Q: A tryptophan on one of the target's helices marks this site on the YkgJ family cysteine cluster protein of Desulfonema ishimotonii.

The target is: MEIPWESPGEWQGVNTALAGQVQRFGAELETGSRRAREIQALLATLFPLMDELCAGTCPACAAPCCEVAVIWYNYADLLFLHLNGLRGPEAQPMTDSDAMCRYSGARGCTLPRMVRPWICTWYVCPPQMAMVREKGRAFRENFDRVVGEIKSKRKEMADIFVRVTSGSGSDI

The starting minibinder is: MPKLSLMNILIIFQMQYEDAQEQVLKKTNGKSRKKQREITKALFEIMVIIQEEIKKQYHKANQ

Structure prediction before any mutation:
């Protein structure tokens, strides 16, 4: 199956279009930009845990996530980067659903955690989930709360963008 | 009523696909997980159709 924006031209096209829309609608997107900054702050609180989980499981893993998962930037992933002024990668991670992520390197992912697609943070494989459960119920519930908060804010960010750019009955 | 572009429709389906992927990993029952995988695959196929239509409109606009 072909992944959206898998070709270099399409990847450049969607990022150029997004940058233009963010510039064109800047003031009207302010609430969306605030959600994007909140997501960035929440993600930063998860990264030490993600590092710990990966250190405990990934060196011995027979099926690395980047080789078995379908990993790509969706529109919300790109919107998050553009609204925060973050530089994303120069190409979509995969050309099709059967490909391996091009940012999988010998020592793991070559991308900074903040710029990875959301799936690379919310996906917690079974061995890693076992580690989360071993930390106790309160820890697991807080982890689930933060992930849920990010998901909710991503939806709100995307909904705001759609509303602002649709030419809707909220006309100015 | 808002007027949705194909790109805006694509965003909406991409968010639904993202949620569907999360639901597959949460299902503990094999039959329930299989059904969720079928829903997730259907959403991906819809996204591909919308993306192909966007490509067609882009080429038409560049004539």

How are variants judged?

A: Each is compared with the incumbent, the best design so far. Structures and binding effects are computed from a model's assessment of the interface, not measured. Edits are in the binder, and the partners they touch are the target's.

Q: What does E45G do? Glu45, on the binder's second helix, grazes Met1.

A: Predicted binding is about the same, so the incumbent stays. Glycine makes no steady contact, suggesting that the touch contributes little.

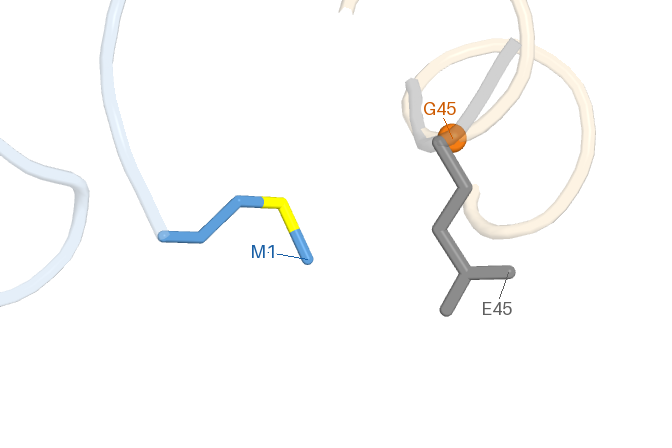
E45G near Met1, with the old side chain gray, the new orange and target residues blue. The close-ups each come from a single predicted structure, whose polar contacts are dashed; a bond that most other predictions lack is treated as absent in the text.

Q: And N8Y+D19F+Q21M+E22Y? On the first helix, Asn8 hydrogen-bonds to Thr165, Asp19 and Glu22 pair with Lys151, and Gln21 and Glu22 touch Trp122.

A: This is predicted to bind far more weakly, with no reliable placement. Losing several polar links together may be responsible.

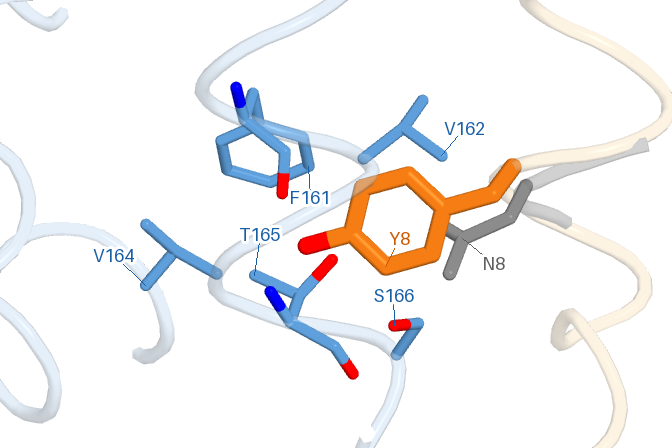
N8Y overlaid on the earlier pose, near Val162 and Thr165.

Q: M15V? Met15 lies against Ala76, Arg154, Lys155 and Ala158.

A: It is expected to reduce affinity sharply, and no clear pose emerges. Short, branched valine probably cannot match methionine's reach, and it suits helices less well.

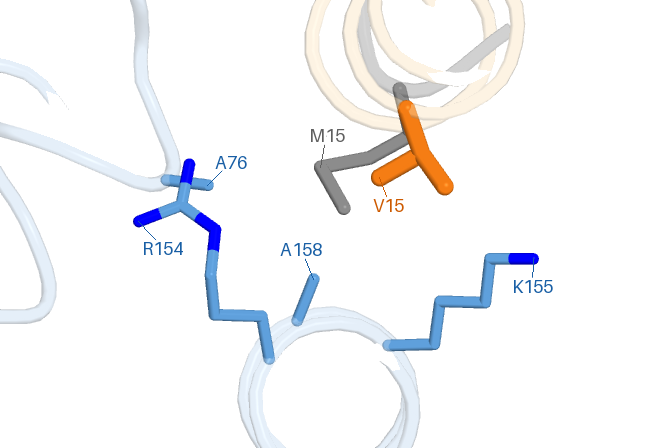
M15V beside Ala76, Arg154, Lys155 and Ala158.

Q: K3R+E18T+D19W+L25F? Lys3 brushes Ser166, Glu18 bonds to Asn74 and Arg154, Asp19 pairs with Lys151, and Leu25 touches Trp122 and Tyr123.

A: The set is computed to be strongly unfavorable, leaving the placement uncertain. Removing two acids that face positive residues is a plausible cause.

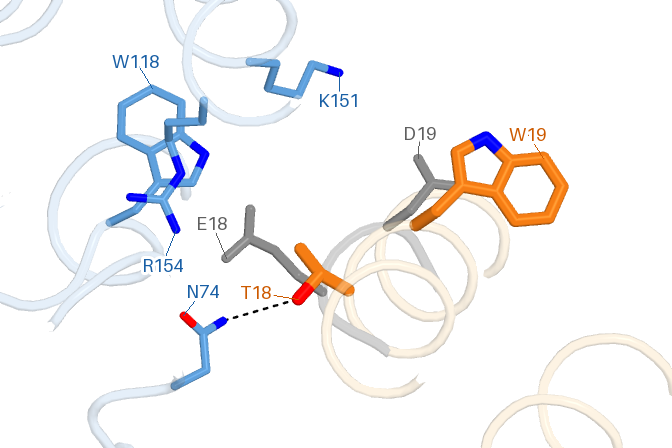
E18T+D19W near Asn74, Trp118, Lys151 and Arg154.

Q: What about E22Y alone? Glu22 rests on Trp122 and forms a salt bridge with Lys151.

A: It is predicted to bind more tightly and becomes the incumbent. Tyrosine touches both residues and adds Val147. Its ring probably covers enough nonpolar surface to outweigh the lost salt bridge.

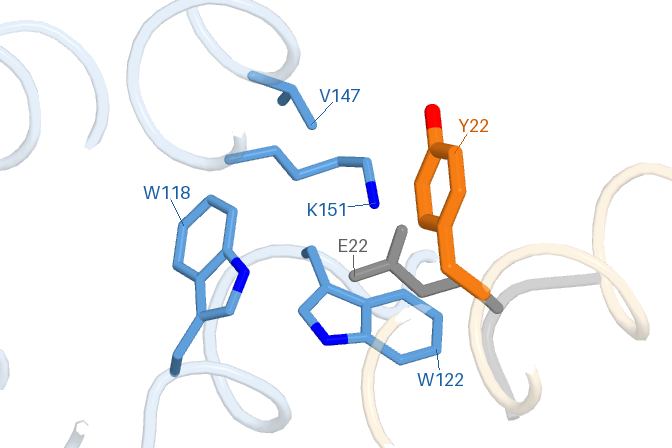
E22Y among Trp118, Trp122, Val147 and Lys151.

Q: K3L+I11V+Y22M+E52K? Lys3 grazes Ser166, Ile11 meets Tyr75, Phe161 and Val162, Tyr22 covers Trp122, Val147 and Lys151, and Glu52 sits near the like-charged Glu2.

A: Predicted binding is much worse. Val11 loses Phe161, Met22 keeps only Trp122, and the binder's Asn8 loses its hydrogen bond. Thinner packing in two places may explain it.

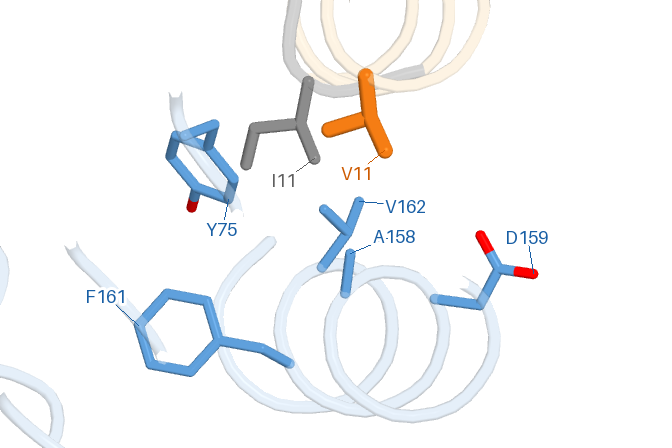
I11V near Tyr75, Phe161 and Val162.

Q: Q21E+R33K+T40S+I49E? Gln21 touches Trp122, while the other three have no steady partner.

A: These are expected to enhance affinity greatly, and all four are carried forward. The binder shifts: Glu21 meets Ile119, Lys33 and Ser40 hydrogen-bond to the backbones of Ala63 and Val70 respectively, and Glu49 grazes Met1. The binder's Met7 gains Ala17, Leu18 and Phe161. Broader engagement probably helps, though no single edit can take credit.

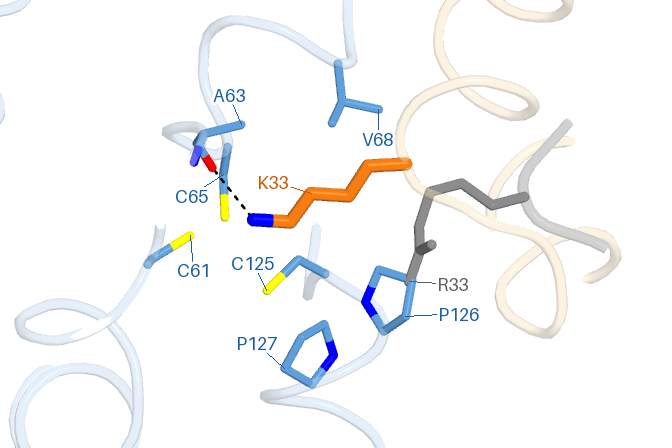
R33K near Ala63, Val68 and Pro126, with the old binder overlaid on the new pose.

Q: L10R+I11Y+K33V+Q36Y? Leu10 and Ile11 share Tyr75, Lys33 bonds to Ala63, and Gln36 to Tyr123.

A: The variant is predicted to bind far worse and finds no dependable pose. Crowding around Tyr75 or lost hydrogen bonds could be responsible.

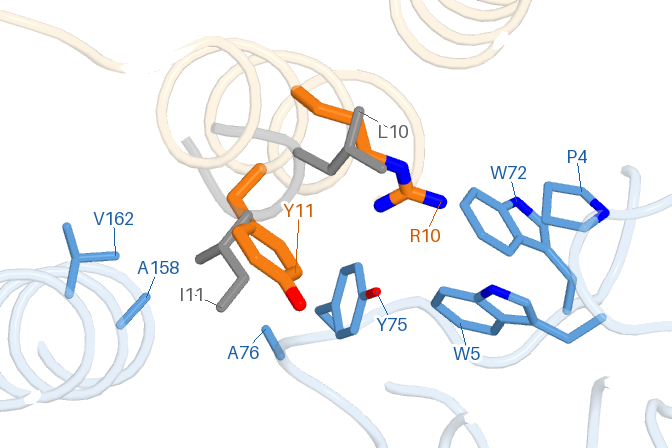
L10R+I11Y overlaid on the earlier pose, near Trp5, Tyr75 and Val162.

Q: L10Y by itself? Leu10 leans on Tyr75.

A: A large drop in affinity is expected. Tyrosine keeps Tyr75 and adds Trp5, but the binder moves and its Met7 loses Ala17, Leu18 and Phe161. The larger side chain may disturb the fit.

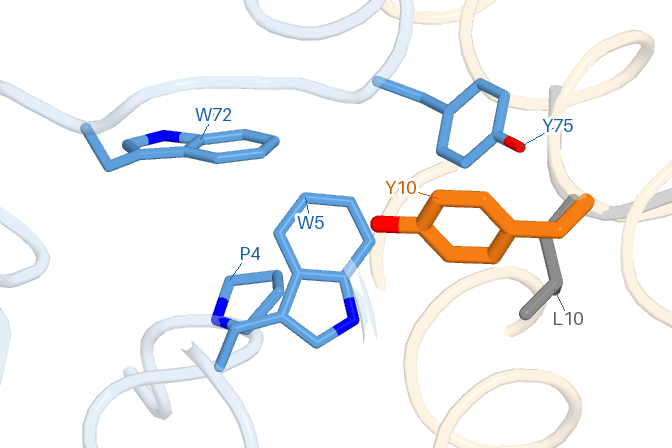
L10Y near Trp5 and Tyr75.

Q: K33Q? Lys33 bonds to Ala63's backbone and lies along Val68, Cys125, Pro126 and Pro127.

A: It is computed to be neutral and is not kept. Glutamine retains all but Cys125, so the positive charge seems dispensable.

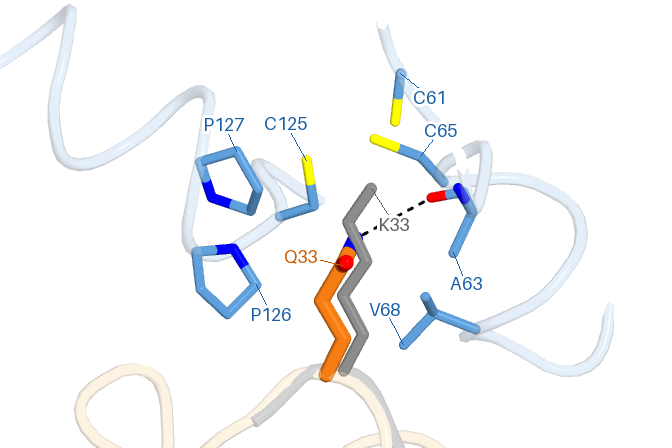
K33Q near Ala63, Val68, Cys125 and Pro126.

Q: S40T, restoring the original residue? Ser40 bonds to Val70's backbone.

A: Predicted affinity hardly changes, and serine stays. Threonine bonds to Val68's backbone instead and touches Ala69, so either small hydroxyl residue appears to serve.

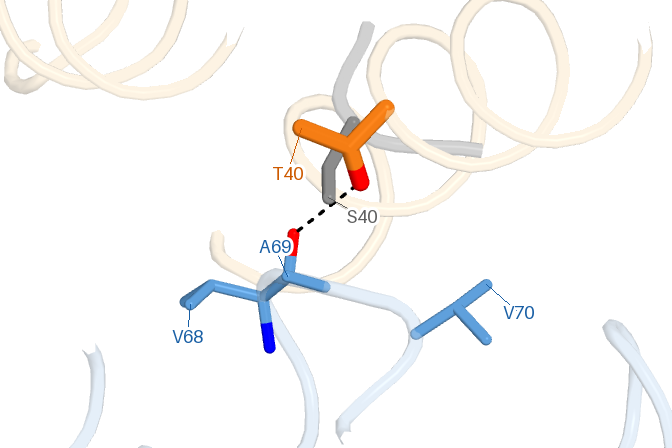
S40T beside Val68, Ala69 and Val70.

Q: Q14H+E21Q+K33P+R37K? Gln14 touches Trp72 and bonds to Tyr75's backbone, Glu21 meets Ile119, Lys33 bonds to Ala63, and Arg37 pairs with Glu67.

A: This is predicted to bind about equally well, leaving the incumbent in place. His14 keeps the bond and adds Trp5 and Asn74, while Gln21 still meets Ile119. Pro33 merely touches Ala63, and Lys37 forms a backbone bond with Val68. Gains may offset losses.

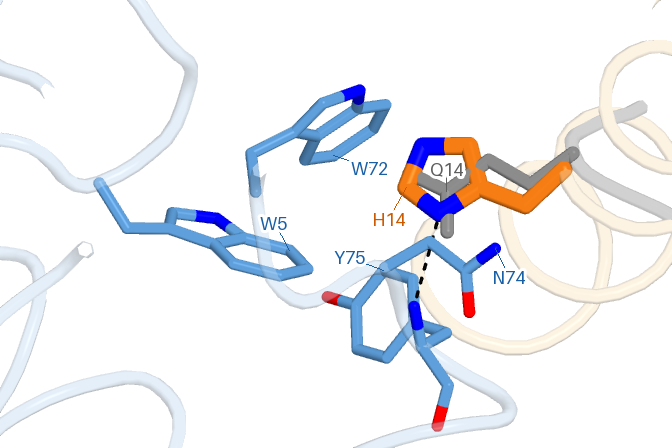
Q14H among Trp5, Trp72, Asn74 and Tyr75.

Q: V48L? Val48 touches Met1.

A: No real change in affinity is expected, so valine remains. Leucine adds Pro4 while the binder's Phe44 loses Met1, perhaps an even trade.

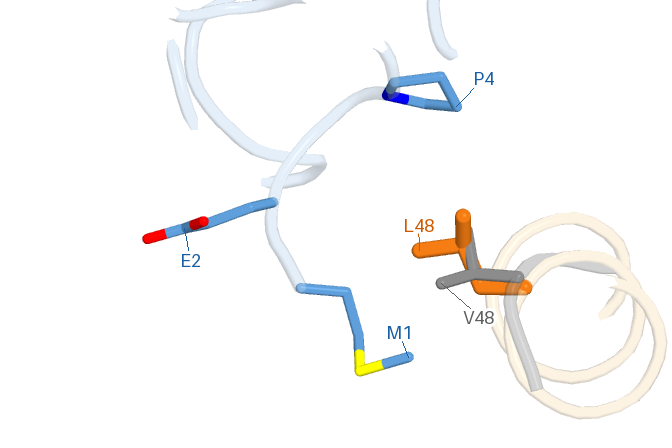
V48L near Met1, Glu2 and Pro4.

Q: I11V+E18V+N29D+F44W? Ile11 meets Tyr75, Phe161 and Val162, Glu18 pairs with Arg154, Asn29 bonds to Val124's backbone, and Phe44 sits among Met1, Ile3, Pro4, Val70, Trp72 and Ser97.

A: The combination is computed to be highly unfavorable, with no trustworthy pose. It disturbs several separate contact regions, so the blame cannot be assigned.

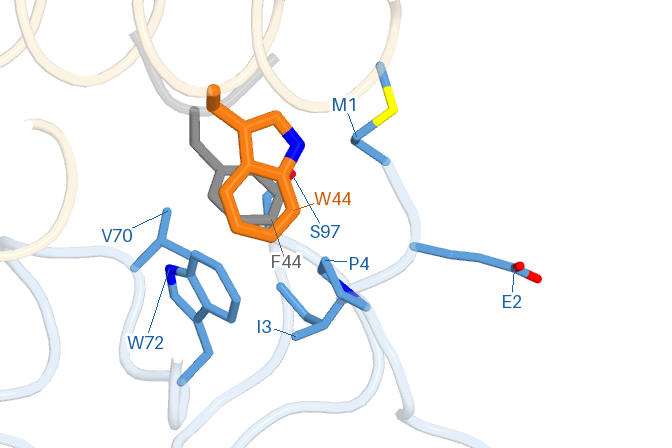
F44W overlaid on the earlier pose, near Ile3, Val70 and Trp72.

Q: K31E? Lys31, in the binder's connecting loop, just brushes Pro126.

A: Binding is predicted to be far weaker. Glutamate has no steady partner, the pose shifts, and the binder's Met7 again loses Ala17, Leu18 and Phe161. The local contacts do not explain this.

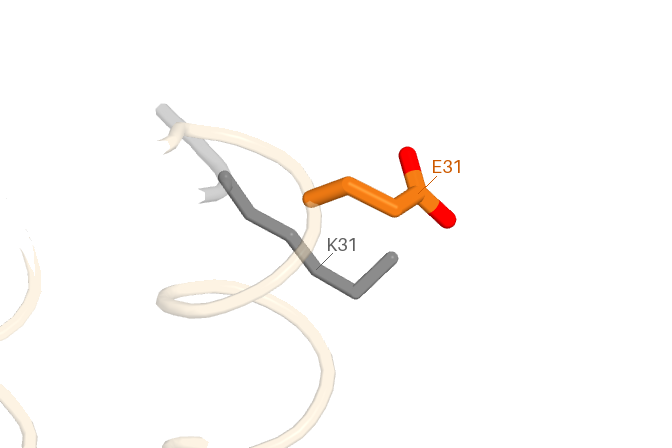
K31E, with the old binder overlaid on the new pose and no target residue close enough to draw.

Q: L25A? Leu25 rests against Trp122.

A: It is expected to reduce affinity greatly. Alanine still touches Trp122, but the binder moves and its Met7 loses the same partners. Leucine's bulk may brace the helix in position.

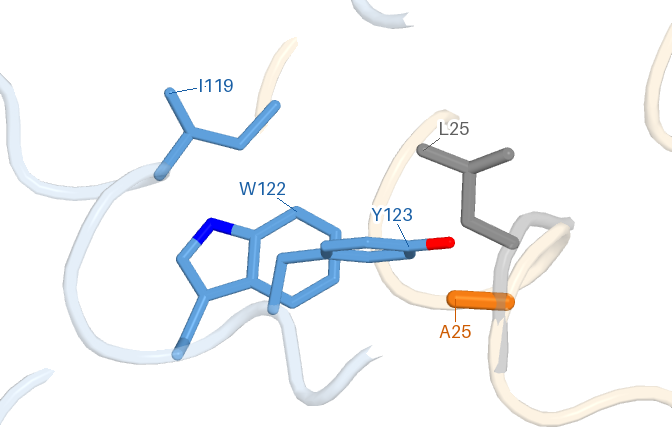
L25A near Ile119, Trp122 and Tyr123.

Q: M15E+E21T+Q36D+E45R? Met15 lies on Arg154, Lys155 and Ala158, Glu21 meets Ile119, Gln36 bonds to Tyr123, and Glu45 touches Met1.

A: The variant is predicted to bind much more weakly. Glu15 pairs with Lys155 and Arg45 keeps Met1, but Thr21 and Asp36 lose their partners as the pose shifts. The new salt bridge probably cannot replace the lost packing and hydrogen bonds.

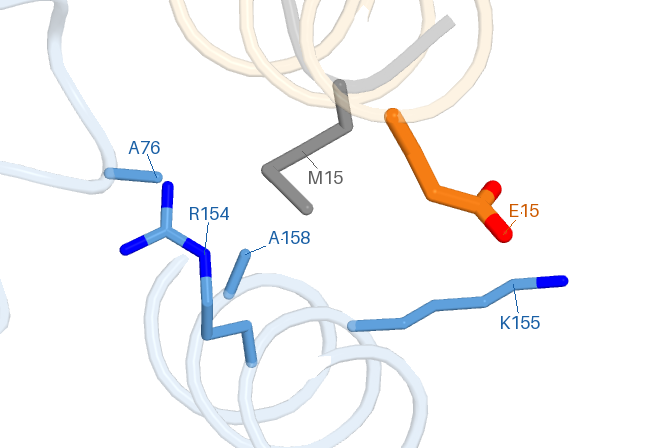
M15E beside Ala76, Arg154, Lys155 and Ala158.

Q: F44L? Phe44 contacts Met1, Ile3, Pro4, Val70, Trp72 and Ser97.

A: Computed affinity is about level, and the edit is not adopted. Leucine gives up Pro4 and Val70, while the binder's Met47 picks up Pro4. A ring seems unnecessary here.

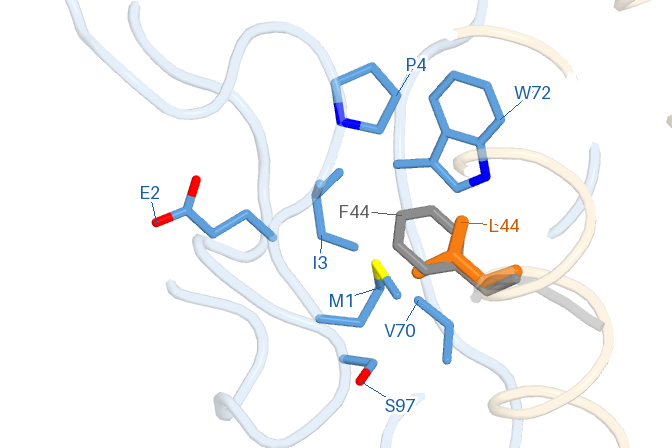
F44L near Met1, Ile3, Trp72 and Ser97.

Q: Which design is best overall?

A: The one carrying E22Y and Q21E+R33K+T40S+I49E, which is predicted to bind far better than the start, with a confidently modelled interface.

Its sequence is: MPKLSLMNILIIFQMQYEDAEYQVLKKTNGKSKKKQREISKALFEIMVEIQEEIKKQYHKANQ

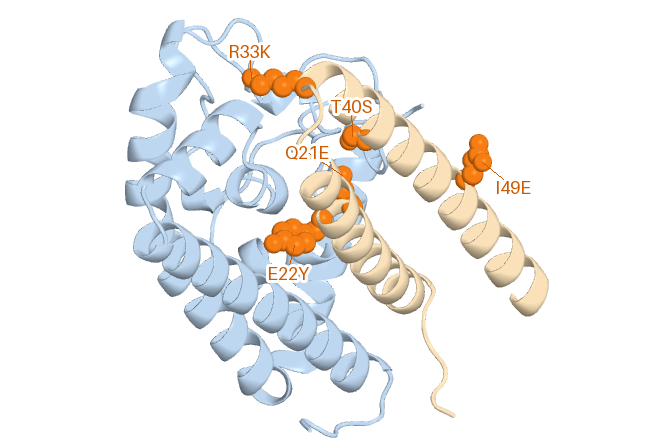
The final complex, with the target pale blue, the binder pale orange and side chains changed from the start as orange spheres.

Q: What does this target want from a binder?

A: The predictions favor a first helix with fitted nonpolar side chains: Met7, Leu10 and Ile11 around the target's Tyr75, Met15 reaching Ala158, and Tyr22 and Leu25 on Trp122. The binder's Glu18 and Asp19 complement the target's Arg154 and Lys151, though their value, like that of Met7 and Ile11, is never isolated.

The second helix appears more forgiving. The predictions accept lysine or glutamine at 33 and serine or threonine at 40, both bonding to target backbone, along with phenylalanine or leucine at 44 and valine or leucine at 48.

They disfavor shrinking binder positions 15 or 25, putting tyrosine at 10, or reversing the charge at 31. An added contact is not favored when it comes at the cost of the overall fit.